Q: What surface of the target does this binder cover?

A: A mostly helical face of the sporulation lipoprotein YhcN/YlaJ from Psychrobacillus, where nonpolar side chains lie among charged ones. The binder, a 63-residue miniprotein, lays two helices across it. All structures and binding effects here are computed, not measured, and may be mistaken.

Q: The target sequence is MKRLLILLTLTLLVTACGSVNENIKAEMHGDVEQVLTTIETSLEMDREPTSEEWETFNEYKEKYDSKLSDGELSDDERLLDTLVEGLISKVDNKQSLDSADKRLKGEIEEIRTFMEKGEY

The binder starts as NDKKDSLRKMMEIIMYIIEYLRFIKRKLKKDGDNEEDRIIIIFIDIILYILYIIFDYLFSALR

This is the structural model for those sequences.
């Protein structure tokens, strides 16, 4: 009885600490990079995202809404997702102004830095 | 440092609020397509946009 409780408690603690591991999985790194690159392309071409590009954003949002709901994201991954979701929301509300483009490009760089260093 | 810890806690609180609003919005989309739900979704989207701006500001301030 006591050994089973200790094992169960230790397993839960490891799972919680492991689920909260501060690293970003390679899968999410790739998914986020695809979103960032897609946004950069639309900004550099001075155009609104295409239907296909919006499909990419919507697929990302659906996937990570599901992962968030299922408790599959670490603390760092939740923070990254919040930054990316915020970026997509700003693209959705963007007007064609130079200051808006510079701000979005700056946010993309902040997100890449976070993915590389994991610091904030 | 106490200031950075306060900012991180504030960011965490805002992130929980954002996640809750995203959950509510997703549930409203699934439950129906009536006018009241559409109006509520528009308000949630406005609030989320503001919260994302605040969150990004806090994140930049920590770096």
């Amino acid at each position: 009885m006591k050994r089973l409780l200790i094992l169960l408690t230790l397993t839960l603690l490891v799972t919680a600490c492991g689920s909260v591991n501060e690293n970003i999985k390679a899968e999410m790194h790739g998914d986020v990079e695809q979103v960032l690159t897609t946004i950069e392309t639309s900004l550099e071409m001075d155009r609104e995202p295409t239907s296909e590009e919006w499909e990419t954003f919507n697929e990302y949002k659906e996937k990570y809404d599901s992962k968030l709901s299922d408790g599959e994201l670490s603390d760092d991954e939740r923070l990254l997702d919040t930054l990316v979701e915020g970026l997509i929301s700003k693209v959705d509300n963007k007007q064609s102004l130079d200051s808006a483009d510079k701000r979005l490009k700056g946010e993309i760089e902040e997100i890449r830095t976070f993915m590389e260093k994991g610091e904030y | 440092n106490d200031k950075k810890d306060s900012l991180r806690k504030m960011m965490e609180i805002i992130m929980y609020i954002i996640e809750y609003l995203r959950f509510i919005k997703r549930k409203l989309k699934k439950d129906g397509d009536n006018e009241e739900d559409r109006i509520i979704i528009i308000f949630i989207d406005i609030i989320l946009y503001i919260l994302y701006i605040i969150f990004d500001y806090l994140f930049s301030a920590l770096r």

Taking that as the template, the best design so far, how well does it bind after I13->T?

A: Probably about as well as before. Neither side chain at this helix 1 position keeps steady contact with the target, so the interface has little to gain or lose. The template stays.

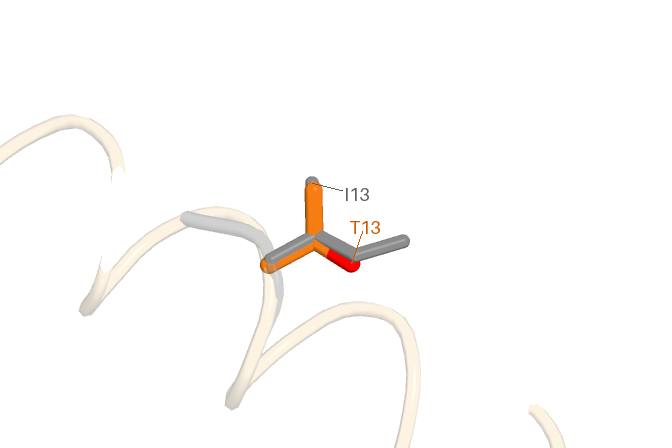
I13->T, with the old binder laid onto the new pose; old side chains are gray, new ones orange and target residues blue, though none is close enough to draw here. Here and below, any dashes link polar atoms that lie close in one sampled model; some don't hold up in repeat predictions, and the text doesn't count them.

Q: With E19->G and R63->K, is binding tightened or loosened?

A: Loosened, by the prediction. In helix 1, E19 pairs with target R78 and rests against target L68. Glycine gives up that salt bridge and tends to destabilize helices. At the binder's tail, K63 trades contact with target T113 for a salt bridge to E110, which apparently cannot compensate.

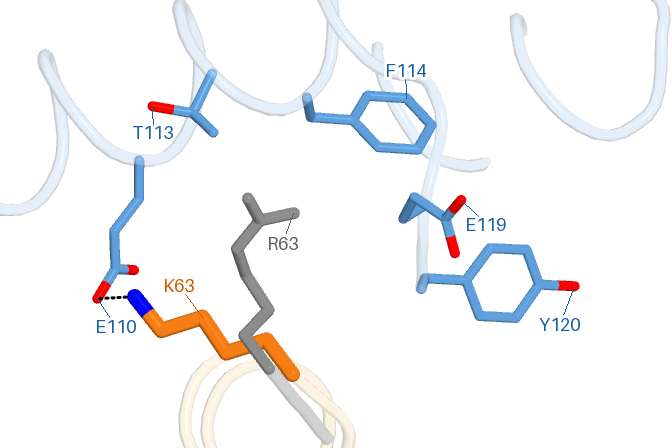
R63->K near target E110, T113 and Y120.

Q: Which direction does binding move with I18->N, R26->S, F59->W and R63->Y?

A: Sharply downward, in the model. In helix 1, N18 loses a faint touch on target T82, and S26 loses hydrogen bonds to target S69 and the D65 backbone. W59, in helix 2, keeps the old nonpolar partners. Y63 moves onto target Y120 while binder R8 and M11 stop packing there, perhaps crowded out. No single change can be blamed.

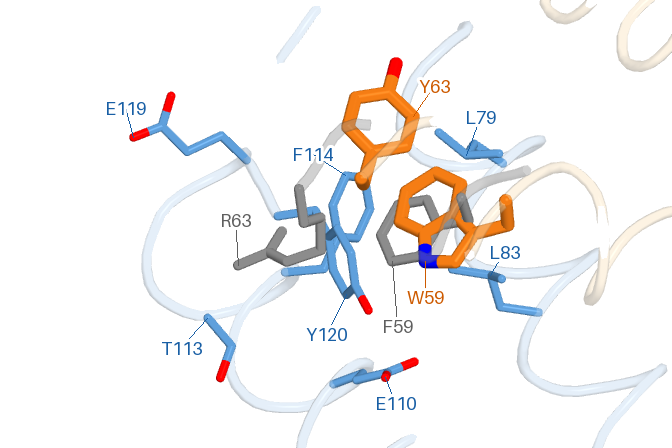
F59->W and R63->Y near target L83, F114 and Y120.

Q: Is the variant with R22->F, R26->E, D56->W and S60->A worse at binding than the template?

A: Yes, it is predicted to be far worse, and its placement is too uncertain to read contacts from. In the template, helix 1's R22 pairs with target D65, D81 and E85, and R26 hydrogen-bonds nearby. Removing both positive charges and adding an acid plausibly clashes with that acidic patch. Helix 2 also gives up the groups that link D56 to target K90 and S60 to target E110.

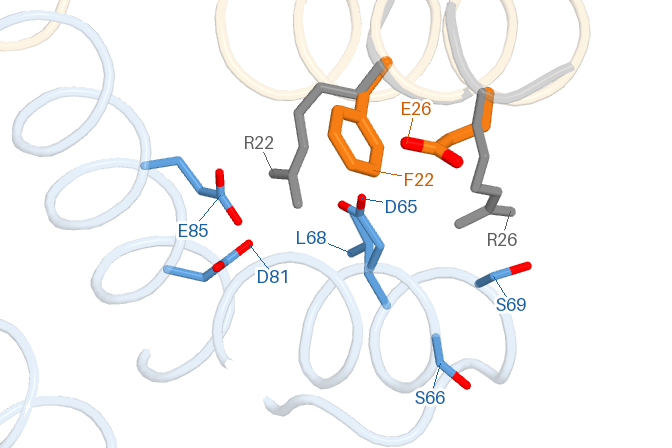
R22->F and R26->E, laid onto the earlier design's pose, near target D65, D81 and E85.

Q: After F23->L and D56->S, how well does it bind?

A: Probably better than before. In helix 1, L23 settles against target S69, where phenylalanine has no steady contact. D56 pairs with target K90 but sits near the like-charged E107; neutral serine hydrogen-bonds to K90 without that repulsion. Either change could be responsible, and both enter the template.

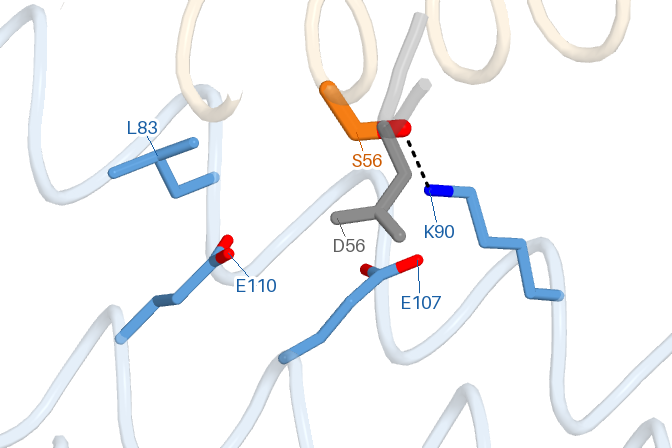
D56->S near target K90 and E107.

Q: With I53->E, is binding tightened or loosened?

A: Loosened, the model suggests. In helix 2, I53 only grazes target K90. Glutamate lies against it without forming a salt bridge, and binder S56 gains a hydrogen bond to target E107. These added contacts don't explain the decline.

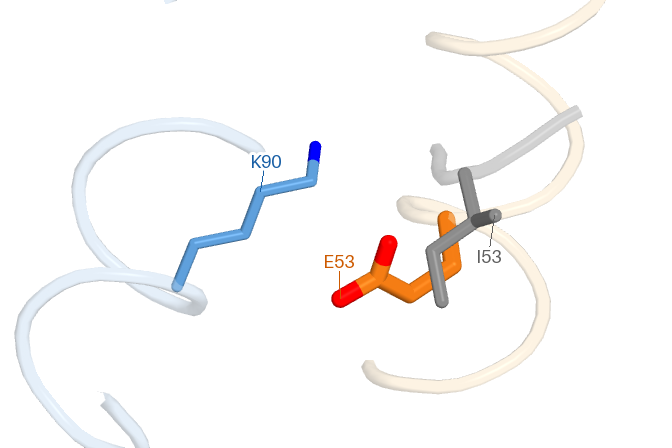
I53->E beside target K90.

Q: Which direction does binding move with E12->F, N34->S, I42->K and Y49->F?

A: Upward, as predicted. F12 gives helix 1 a new nonpolar contact with target L79, which binder M11 now meets too. In helix 2, F49 keeps target K90 and N93 and exchanges S89 for S96 and L97. Loop position 34 and helix 2 position 42 have no steady target contact before or after. All four join the template, their separate effects unresolved.

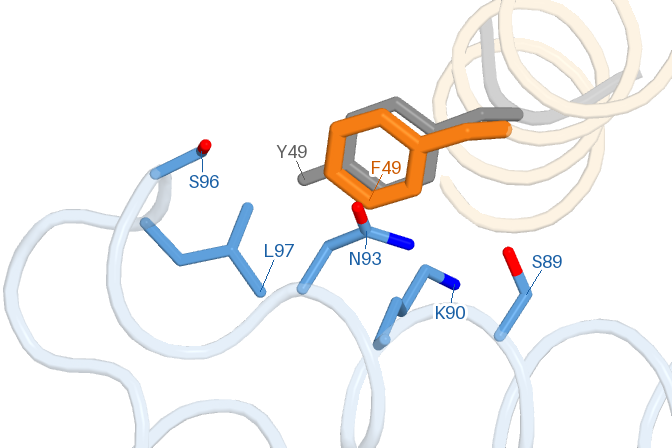
Y49->F near target K90, N93, S96 and L97.

Q: Is the M11->L variant worse at binding than the template?

A: No, they are computed to be comparable. Leucine keeps helix 1's contact with target L79 but loses Y120, so methionine's longer reach seems dispensable. The template keeps M11.

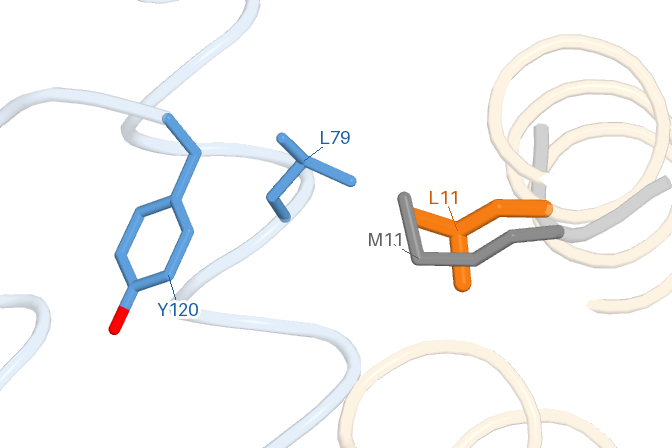
M11->L near target L79 and Y120.

Q: After F55->N and R63->F, how well does it bind?

A: Probably less well. From helix 2, F55 covers target L79, T82 and L83, a largely nonpolar patch that small, polar asparagine only brushes. F63 lies against target E110 and T113 but cannot make the salt bridge R63 has with E110 in this template. Both losses may matter.

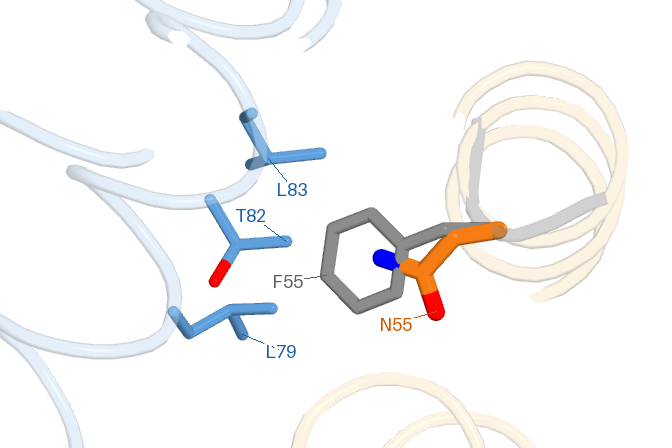
F55->N near target L79, T82 and L83, with the old binder laid onto the new pose.

Q: With R22->H, is binding tightened or loosened?

A: Loosened, according to the prediction. Histidine is shorter and mostly uncharged, and the salt bridges to target D65, D81 and E85 disappear. As a lone change, it is good evidence that this patch favors a long, positive side chain.

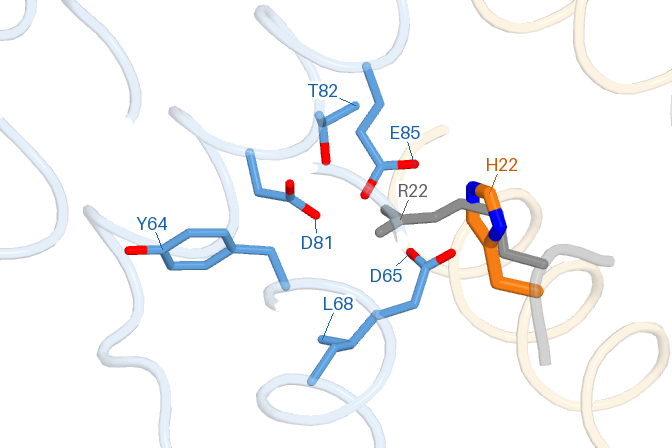
R22->H near target D65, D81 and E85.

Q: Which direction does binding move with F49->K, Y52->F, S56->F and L62->F?

A: Steeply downward, the model says. All lie in helix 2. K49 keeps only target N93, perhaps repelled by K90. F52 retains tyrosine's contacts with target T82, E85, G86 and S89. F56 swaps the K90 hydrogen bond for contact with target L83, E107 and I111, and F62 slips almost off target Y120. Their shares of the drop are unknown.

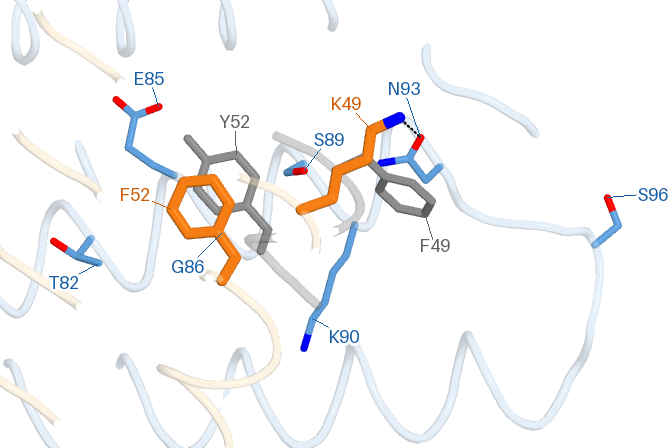
Y52->F and F49->K near target G86, S89, K90 and N93.

Q: Is the variant with F12->Q, E19->Y, I53->N and S60->D worse at binding than the template?

A: Yes, far worse by prediction. Q12 lets go of target L79, and Y19 keeps target L68 but loses the R78 salt bridge. N53 only grazes target K90. D60 replaces a hydrogen bond to target E110 with a like charge beside it. Lost packing and poorer charge matching probably add up.

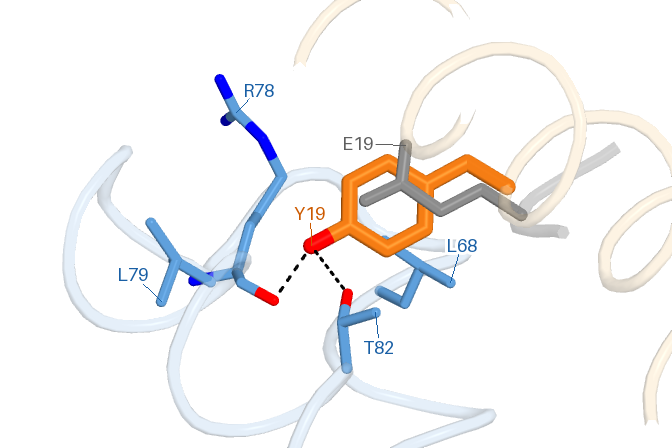
E19->Y near target L68 and R78.

Q: After F49->Y, how well does it bind?

A: Probably about as well as before. Tyrosine keeps target K90 and N93 while losing S96 and L97. Either ring seems to serve, suggesting the earlier gain came mainly from the accompanying changes, plausibly F12. The template keeps F49.

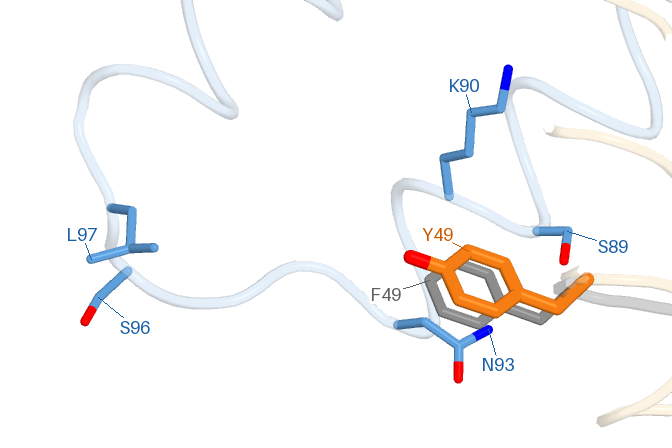
F49->Y near target K90, N93, S96 and L97.

Q: With R26->A, F55->Y, F59->M and L62->N, is binding tightened or loosened?

A: Greatly loosened, in the prediction. A26 loses arginine's current salt bridge to target E62 and its contact with D65 and S66. Y55 loses target L79, M59 loses F114, and N62 scarcely reaches Y120. Both ends of the interface thin out, so the damage may be cumulative.

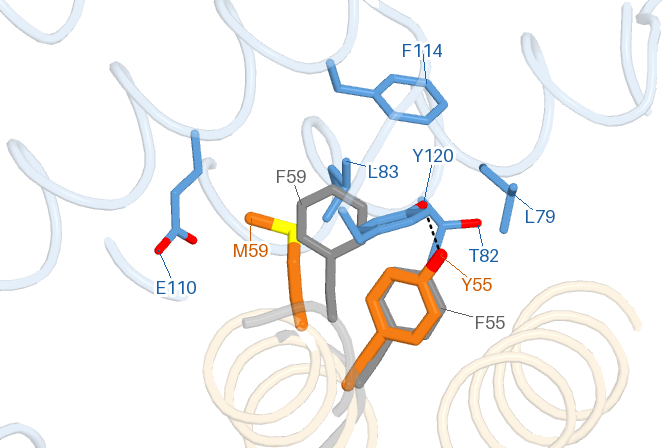
F59->M and F55->Y near target L79, L83, F114 and Y120.

Q: Which direction does binding move with I46->E?

A: Upward, by the model. Neither residue at this helix 2 position has steady target contact, so the contacts offer no explanation. Replacing a possibly exposed greasy side chain might suit the binder's own fold. E46 enters the template.

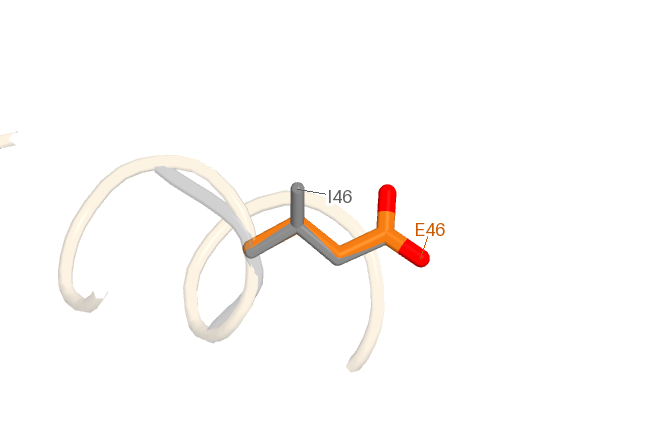
I46->E, with no target residue close enough to draw.

Q: Is the F59->H variant worse at binding than the template?

A: No, they are predicted to be comparable. Histidine keeps target L83 but loses F114 and Y120, so those contacts seem less important than they look. The template keeps F59.

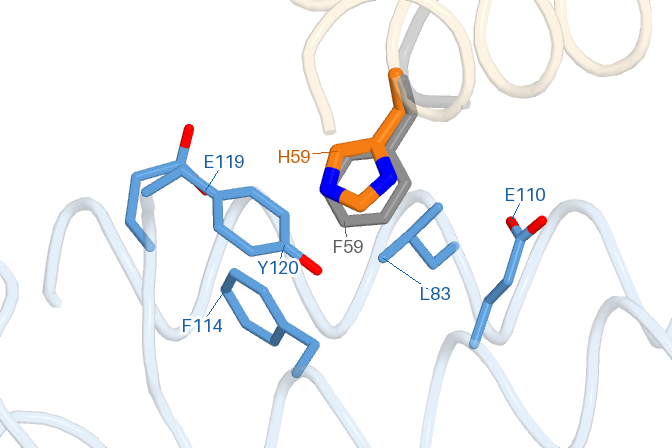
F59->H near target L83, F114 and Y120.

Q: After E19->K, R22->K, L23->F and R26->Y, how well does it bind?

A: Probably less well. K22 preserves the salt bridges to the target's acidic patch, but K19 cannot pair with target R78. F23 loses target L68 and S69, and Y26 loses E62, D65 and S66. Those losses are likelier causes than the conservative change at 22, though none is isolated.

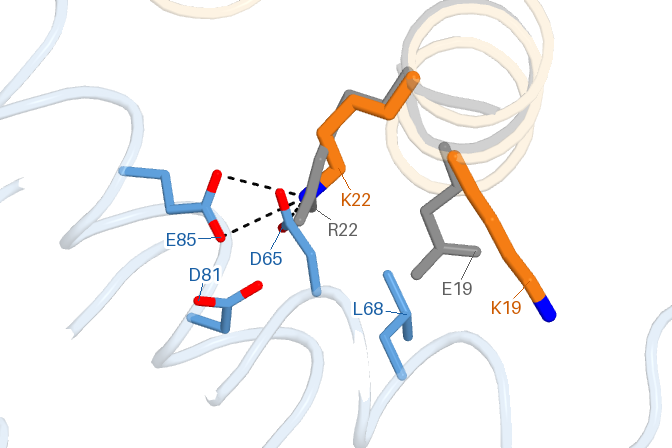
R22->K and E19->K near target D65, L68, D81 and E85, with the old binder laid onto the new pose.

Q: Which design comes out best?

A: The template carrying E12->F, F23->L, N34->S, I42->K, I46->E, Y49->F and D56->S. It is predicted to bind far better than the start, with a confidently modelled interface. Its sequence is NDKKDSLRKMMFIIMYIIEYLRLIKRKLKKDGDSEEDRIIIKFIDEILFILYIIFSYLFSALR

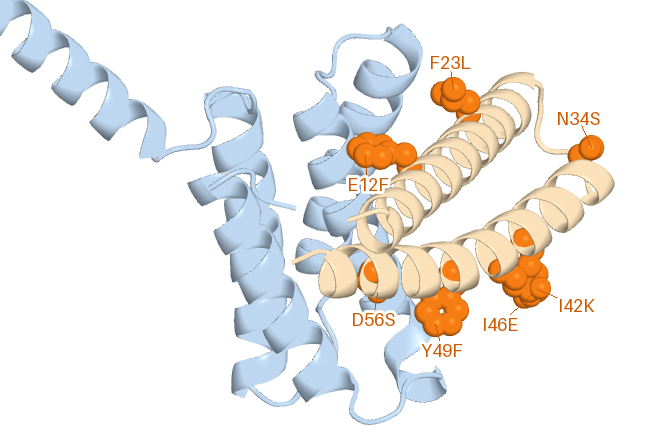
The final complex, with the target pale blue, the binder pale orange and side chains that differ from the start as orange spheres.

Q: What does this target want from a binder?

A: The predictions favor matched charges around a nonpolar center. The clearest case is a long, positive side chain at binder position 22, facing target D65, D81 and E85. Variants with several changes also point to an acid at 19 for target R78, arginine at 26 near target E62, leucine at 23 against target L68 and S69, and small, neutral hydrogen-bonders at 56 and 60 for target K90 and E110.

In the center, binder F12, M15 and F55 cover the patch around target L79 and T82, with Y52 alongside, although M15 is never varied. Position 49 accepts phenylalanine or tyrosine, 11 accepts leucine and 59 tolerates histidine. Away from the contacts, glutamate is favored over isoleucine at 46.

The predictions argue against removing the charge at 22 or putting glutamate at 53 and, less directly, against small polar residues at 55 or acids beside target E107 and E110.